Q: The target is the CRISPR type III-B/RAMP module-associated protein Cmr5, from bacteria.

Target sequence: MENLDLKCAEVGKAIAGSSAADVGLLKKALGVLEEQGVYALFLFLKIQRKKNSEEIPSSCEDFLRQTPKDKPLLGAGDLWDGLKKLSENLDDLLFARDLLRQVFIYALYHQQAKSGE

Starting minibinder sequence: MTRVEQAIAAFYRMRDRLRELAERYGLDIDEESIERVAKEVVAATVLPGLSEQEEPEYYQALQQ

A model of the two together, with the target as the first chain:
Amino acid sequence: MENLDLKCAEVGKAIAGSSAADVGLLKKALGVLEEQGVYALFLFLKIQRKKNSEEIPSSCEDFLRQTPKDKPLLGAGDLWDGLKKLSENLDDLLFARDLLRQVFIYALYHQQAKSGE
Amino acid sequence: MTRVEQAIAAFYRMRDRLRELAERYGLDIDEESIERVAKEVVAATVLPGLSEQEEPEYYQALQQ
Repeated sequence: MENLDLKCAEVGKAIAGSSAADVGLLKKALGVLEEQGVYALFLFLKIQRKKNSEEIPSSCEDFLRQTPKDKPLLGAGDLWDGLKKLSENLDDLLFARDLLRQVFIYALYHQQAKSGE
Repeated sequence: MTRVEQAIAAFYRMRDRLRELAERYGLDIDEESIERVAKEVVAATVLPGLSEQEEPEYYQALQQ
């Protein structure tokens, strides 16, 4: 049985470990996700100019391609075509948004813990 | 409007959306990155509908 909360926590920790991640960026990413949606989140993450900035959207992409295990939310092929197809099914889109929200909440917590030390 | 003209319009619409997104959330605007992503999106979602003769016309127009 797949534990999705644990998987979100693991991906969130990986994102927080990227040199491209910081509290400011992660807060903005959550804002984009909540106000604009999953497609806009990937657009926002992809236009970052920081070194290693591709690590964050790649982690999100890999997560969606593997989750849920029995019917992943993002199909094989190009990211943008896959996100377009995901957006055509509202239940799947909202589920992806909820999962990514949890991923970024965990990433933010990990980044804030680092900063507090 | 031709398919090539539609693709060119899609590029500029996406570029403008990316600029707006960056400005709204206080991100440093890097035009090179914005144009790169706009090209990626159009290439994945629009250009598959173009013929092999039409695709070069699209790229040539963006260079002008």

A: Every structure and effect described here comes from computational prediction rather than measurement.

Q: Should mutating the binder's valine 41 to isoleucine be considered a downgrade from the starting design, our initial reference?

A: Yes, a large predicted downgrade. Both side chains rest against the target's Trp80 from the binder's second helix. Elsewhere, binder Leu27 and Ser33 lose their packing on target Gln48 and Ile47, and binder Arg36 loses its salt bridge to target Glu54. The extra carbon may shift how the helix sits.

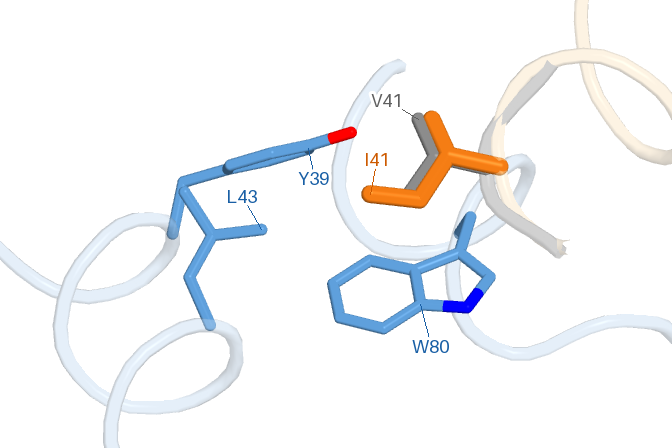
Valine 41 to isoleucine near target Tyr39, Leu43 and Trp80, with the old side chain gray, the new one orange and target residues blue. In every panel, a dashed line is a polar contact in that particular model; the discussion ignores those that don't recur across predictions.

Q: Is serine 33 to leucine harmful or helpful?

A: Very harmful, the prediction suggests. The binder's Ser33, in the second helix, lies against target Ile47. With leucine there is no reliable bound arrangement to inspect, but a bulky hydrophobic group may not fit this spot.

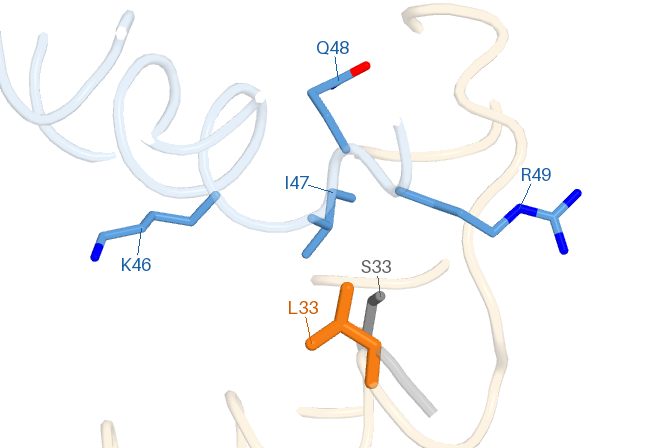
Serine 33 to leucine, laid onto the reference pose, with target Lys46, Ile47, Gln48 and Arg49.

Q: Imagine a design differing from the reference only by glutamate 40 to isoleucine. How would its affinity compare?

A: Its predicted affinity is much lower. The binder's Glu40, also in the second helix, only grazes target Lys46 and Trp80, yet the mutant cannot be placed with confidence. A negative charge near that lysine may matter more than such light contact implies.

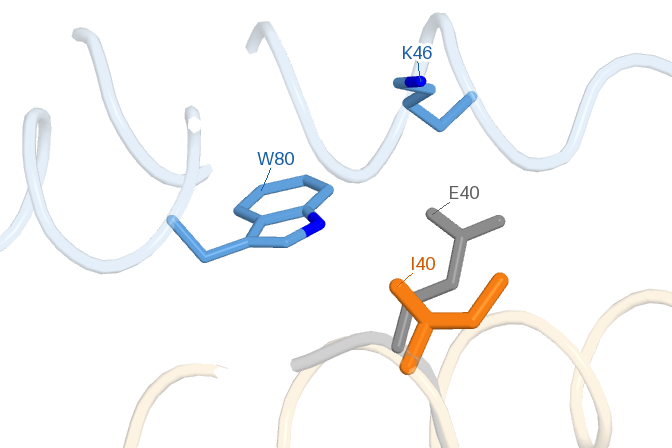
Glutamate 40 to isoleucine, laid onto the reference pose, with target Lys46 and Trp80.

Q: Would you keep valine 42 to isoleucine or drop it?

A: Either way; predicted binding hardly shifts. Neither residue at this second-helix position makes lasting contact with the target, which probably explains the tolerance. The reference keeps valine.

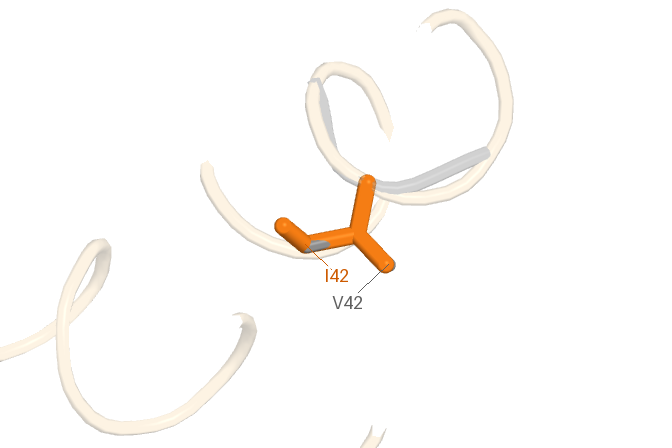
Valine 42 to isoleucine, with no target residue close enough to be drawn.

Q: Is glutamate 40 to methionine favourable or unfavourable for binding?

A: Strongly unfavourable, as modelled. The glancing contacts with target Lys46 and Trp80 give way to a complex too uncertain to interpret. Flexible methionine fails just as branched isoleucine does, pointing to the lost carboxylate as a likely common cause.

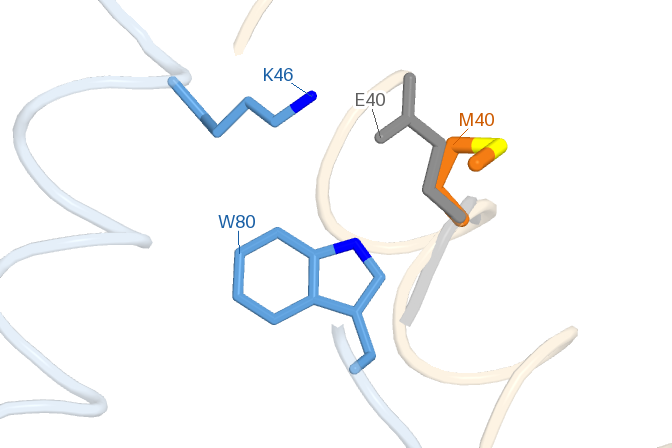
Glutamate 40 to methionine, laid onto the reference pose, with target Lys46 and Trp80.

Q: Does valine 41 to glutamate count as a downgrade?

A: Yes, a steep one in the prediction. Valine offers target Trp80 a compact nonpolar surface, whereas the glutamate design finds no convincing placement. A longer, charged side chain is presumably a poor match for that aromatic ring.

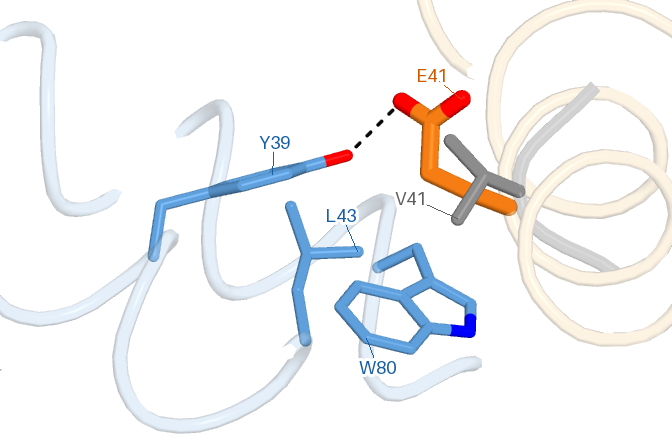
Valine 41 to glutamate, with target Tyr39, Leu43 and Trp80.

Q: Does leucine 21 to arginine hurt or help?

A: It is predicted to hurt badly. From the first helix, binder Leu21 nestles among target Val32, Leu43 and Phe44. Arginine leaves the binding mode unresolved, plausibly because burying a charge in this hydrophobic patch is costly.

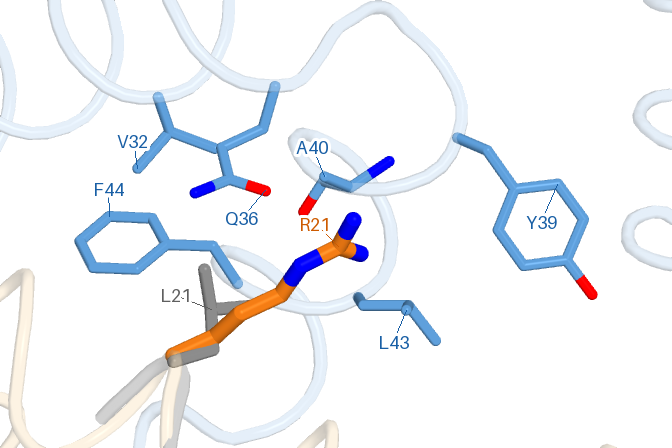
Leucine 21 to arginine, laid onto the reference pose, with target Val32, Gln36, Tyr39, Ala40, Leu43 and Phe44.

Q: Suppose the only mutation is tyrosine 25 to methionine. What happens to affinity?

A: Expected affinity falls far below the reference. Binder Tyr25, at the end of the first helix, covers target Gly31, Val32 and Glu35 and hydrogen-bonds to Glu35. Methionine keeps a backbone hydrogen bond to target Lys28 and touches Lys28, Val32 and Phe44, but no longer reaches Gly31 or Glu35. Binder Gly26 also loses its backbone bond to Lys28. A slender chain seems a poor substitute for the broad ring.

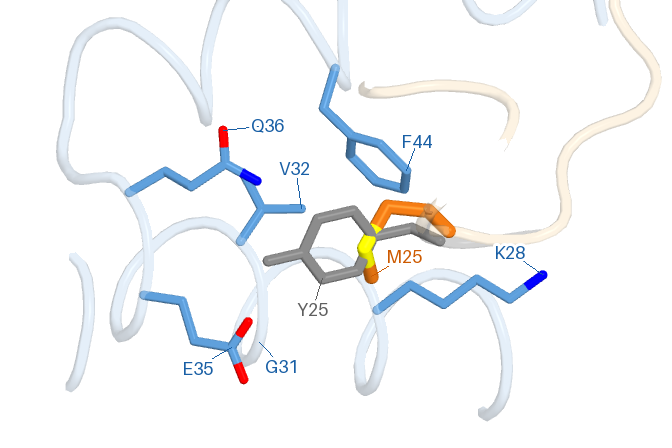
Tyrosine 25 to methionine, with target Lys28, Gly31, Val32, Glu35, Gln36 and Phe44.

Q: Keep or drop valine 41 to leucine?

A: Drop it; predicted binding suffers greatly. Valine's contact with target Trp80 is replaced by no dependable fit at all. Isoleucine, glutamate and leucine are all larger than valine, so space looks like the constraint, even for hydrophobic residues.

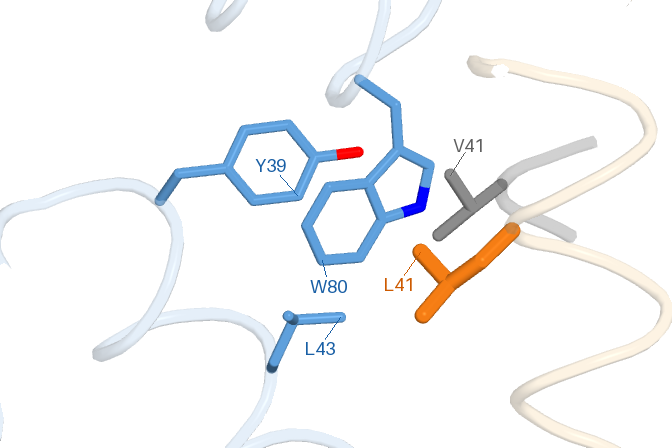
Valine 41 to leucine, with target Tyr39, Leu43 and Trp80.

Q: Would you call arginine 17 to isoleucine favourable or unfavourable?

A: Unfavourable, by the prediction. Binder Arg17, in the first helix, brushes target Ala40 and Leu43, while isoleucine makes no consistent contact. So small a difference does not really explain the decline.

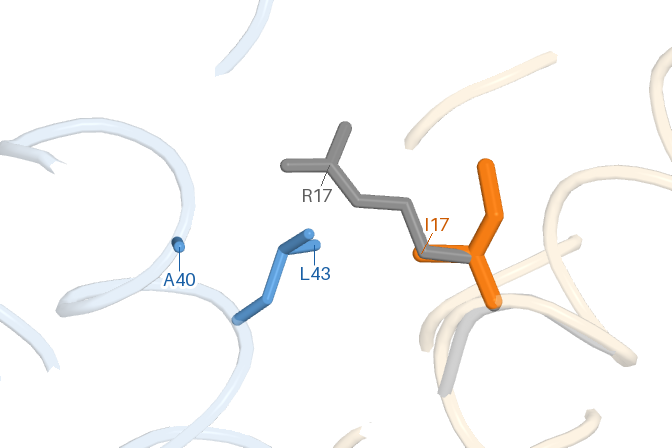
Arginine 17 to isoleucine, with target Ala40 and Leu43.

Q: Should isoleucine 29 to alanine be considered a downgrade?

A: No, a predicted upgrade. Binder Ile29, in the loop between the first two helices, has no stable target contact, but alanine settles against target Ile47. Binder Asp28 now lies against target Arg49 and forms a backbone-to-backbone hydrogen bond with it, and binder Asp30 gains a salt bridge to the same arginine. Binder Tyr25 gives up its backbone bond to target Lys28. The smaller side chain apparently lets the loop draw closer. This design becomes the reference.

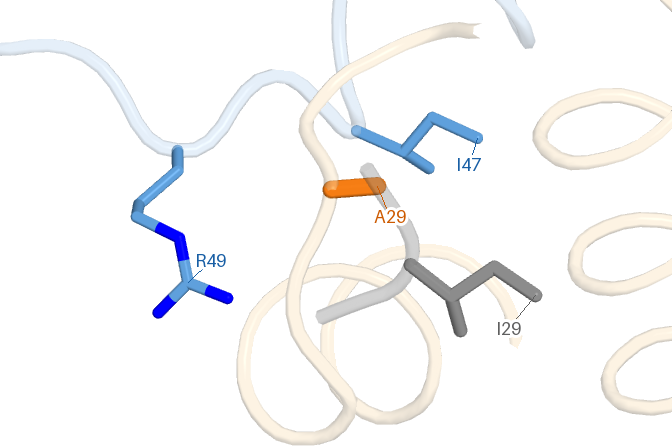
Isoleucine 29 to alanine, with target Ile47 and Arg49.

Q: Is serine 33 to aspartate harmful or helpful?

A: Neither, going by the prediction. Aspartate sits against target Ile47 as serine does. The salt bridge from binder Arg24 to target Glu35 disappears, as does packing of binder Asp28 on target Arg49 and binder Ile34 on Ile47, with little net effect. Given the leucine result on the starting design, this position may prefer short, polar side chains. Serine stays.

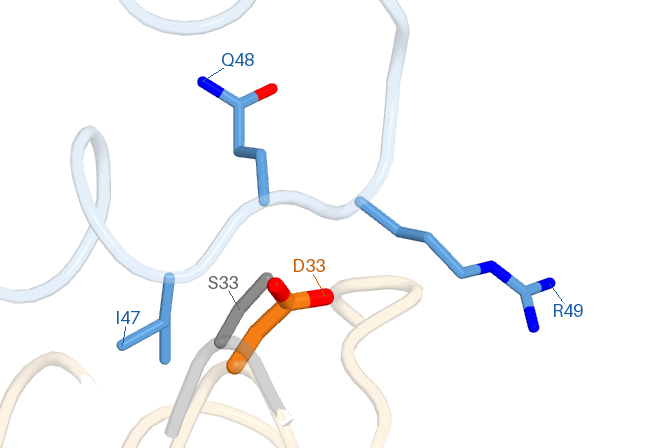
Serine 33 to aspartate, with target Ile47, Gln48 and Arg49.

Q: Picture the reference with just leucine 27 to alanine. How would affinity compare?

A: Predicted affinity is higher. In the binder's loop, Leu27 touches target Phe44, Ile47 and Gln48, and alanine retains Phe44 and Ile47. Binder Asp28 gains a backbone hydrogen bond to Gln48, binder Ser33 bonds to the backbone of Ile47, and binder Glu40 forms a salt bridge with target Lys46. Binder Asp28 and Ile34 lose their packing on target Arg49 and Ile47, and binder Arg36 loses its bridge to target Glu54. Trimming the loop again seems to allow better polar pairing. This is the new reference, carrying both alanines.

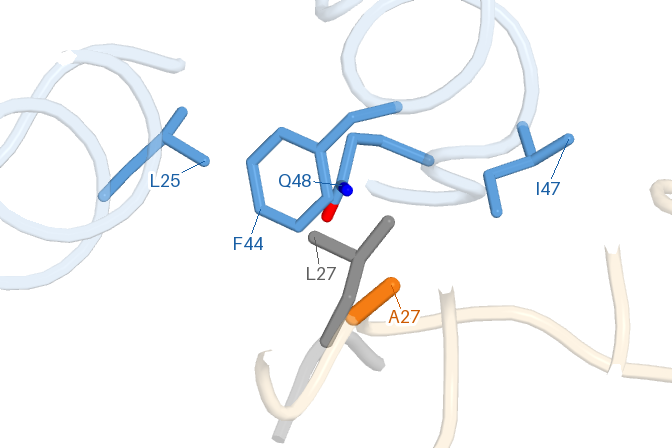
Leucine 27 to alanine, with target Leu25, Phe44, Ile47 and Gln48.

Q: Would you keep valine 37 to histidine?

A: Drop it; modelled binding suffers. Like valine, histidine meets target Lys46 and Ile47 from the second helix, and it adds a hydrogen bond to the Lys46 backbone. However, binder Arg36 loses its own bond to that backbone, binder Glu40 loses its salt bridge to Lys46, and binder Leu21 trades target Phe44 for Ala40. The ring probably disturbs more than its new bond repays.

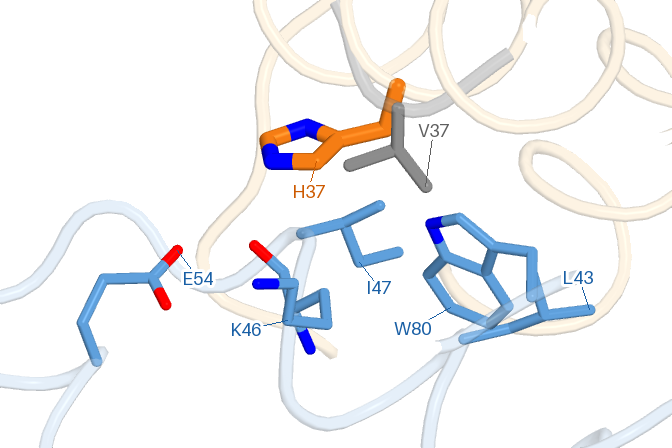
Valine 37 to histidine, with target Leu43, Lys46, Ile47, Glu54 and Trp80.

Q: Is tyrosine 25 to leucine favourable or unfavourable?

A: Very unfavourable, the modelling indicates. In this reference, binder Tyr25 contacts target Val32, Glu35, Gln36 and Phe44, hydrogen-bonding to Glu35. Leucine keeps Val32 and Phe44 and adds a backbone bond to target Lys28, but, like methionine, misses Glu35. Binder Leu21 also leaves target Leu43, and binder Asp30 loses its salt bridge to target Arg49. Hydrophobicity alone appears insufficient here.

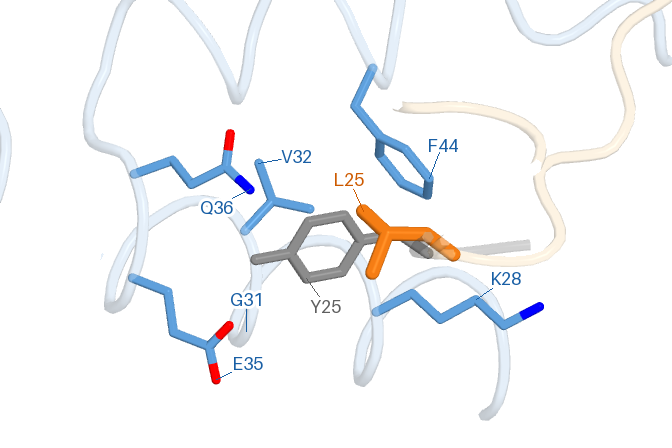
Tyrosine 25 to leucine, with target Lys28, Gly31, Val32, Glu35, Gln36 and Phe44.

Q: Is tyrosine 25 to tryptophan a downgrade from the reference?

A: No, essentially a lateral move in the prediction. Tryptophan spans target Gly31, Val32, Glu35 and Phe44, giving up the Gln36 contact and the hydrogen bond to Glu35. Set beside methionine and leucine, this suggests that an aromatic face reaching Glu35 matters more than the bond itself. Tyrosine stays.

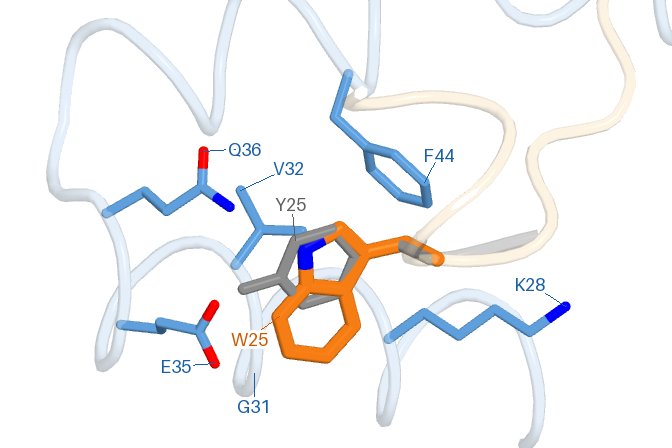
Tyrosine 25 to tryptophan, with target Lys28, Gly31, Val32, Glu35, Gln36 and Phe44.

Q: Which design is best overall?

A: The one combining isoleucine 29 to alanine and leucine 27 to alanine. It has a confidently modelled interface and is predicted to bind far better than the start.

Final sequence: MTRVEQAIAAFYRMRDRLRELAERYGADADEESIERVAKEVVAATVLPGLSEQEEPEYYQALQQ

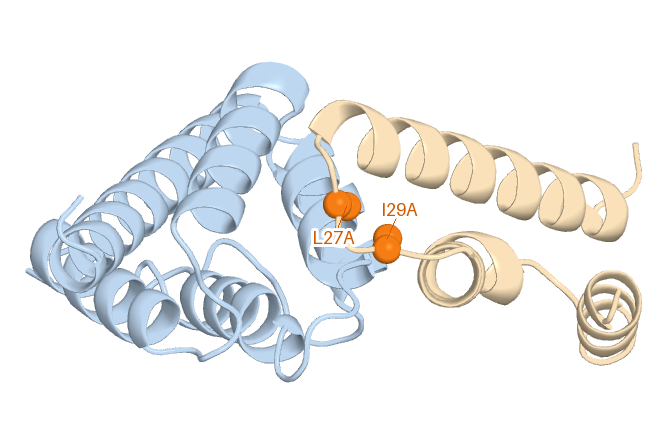
The whole final complex, with the target pale blue, the binder pale orange and the mutated side chains Ala27 and Ala29 as orange spheres.

Q: What does this target want from a binder?

A: The predictions favor hydrophobic residues at binder positions 14, 18 and 21 against the patch formed by target Leu43, Phe44 and Ile47, although only position 21 is tested. Position 25 does best with a large aromatic ring over target Val32 and Glu35.

In the loop, they favor alanine at 27 and 29, which seems to let binder Asp28 and Asp30 engage target Arg49. Along the second helix, they favor a short polar residue at 33, valine at 37 beside target Lys46 and Ile47, glutamate at 40 to pair with Lys46, and valine at 41 against target Trp80.

They argue against a positive charge at 21, nonaromatic replacements at 25, a bulky hydrophobe at 33, enlarging the valines at 37 and 41, and exchanging Arg17 or Glu40 for hydrophobic residues.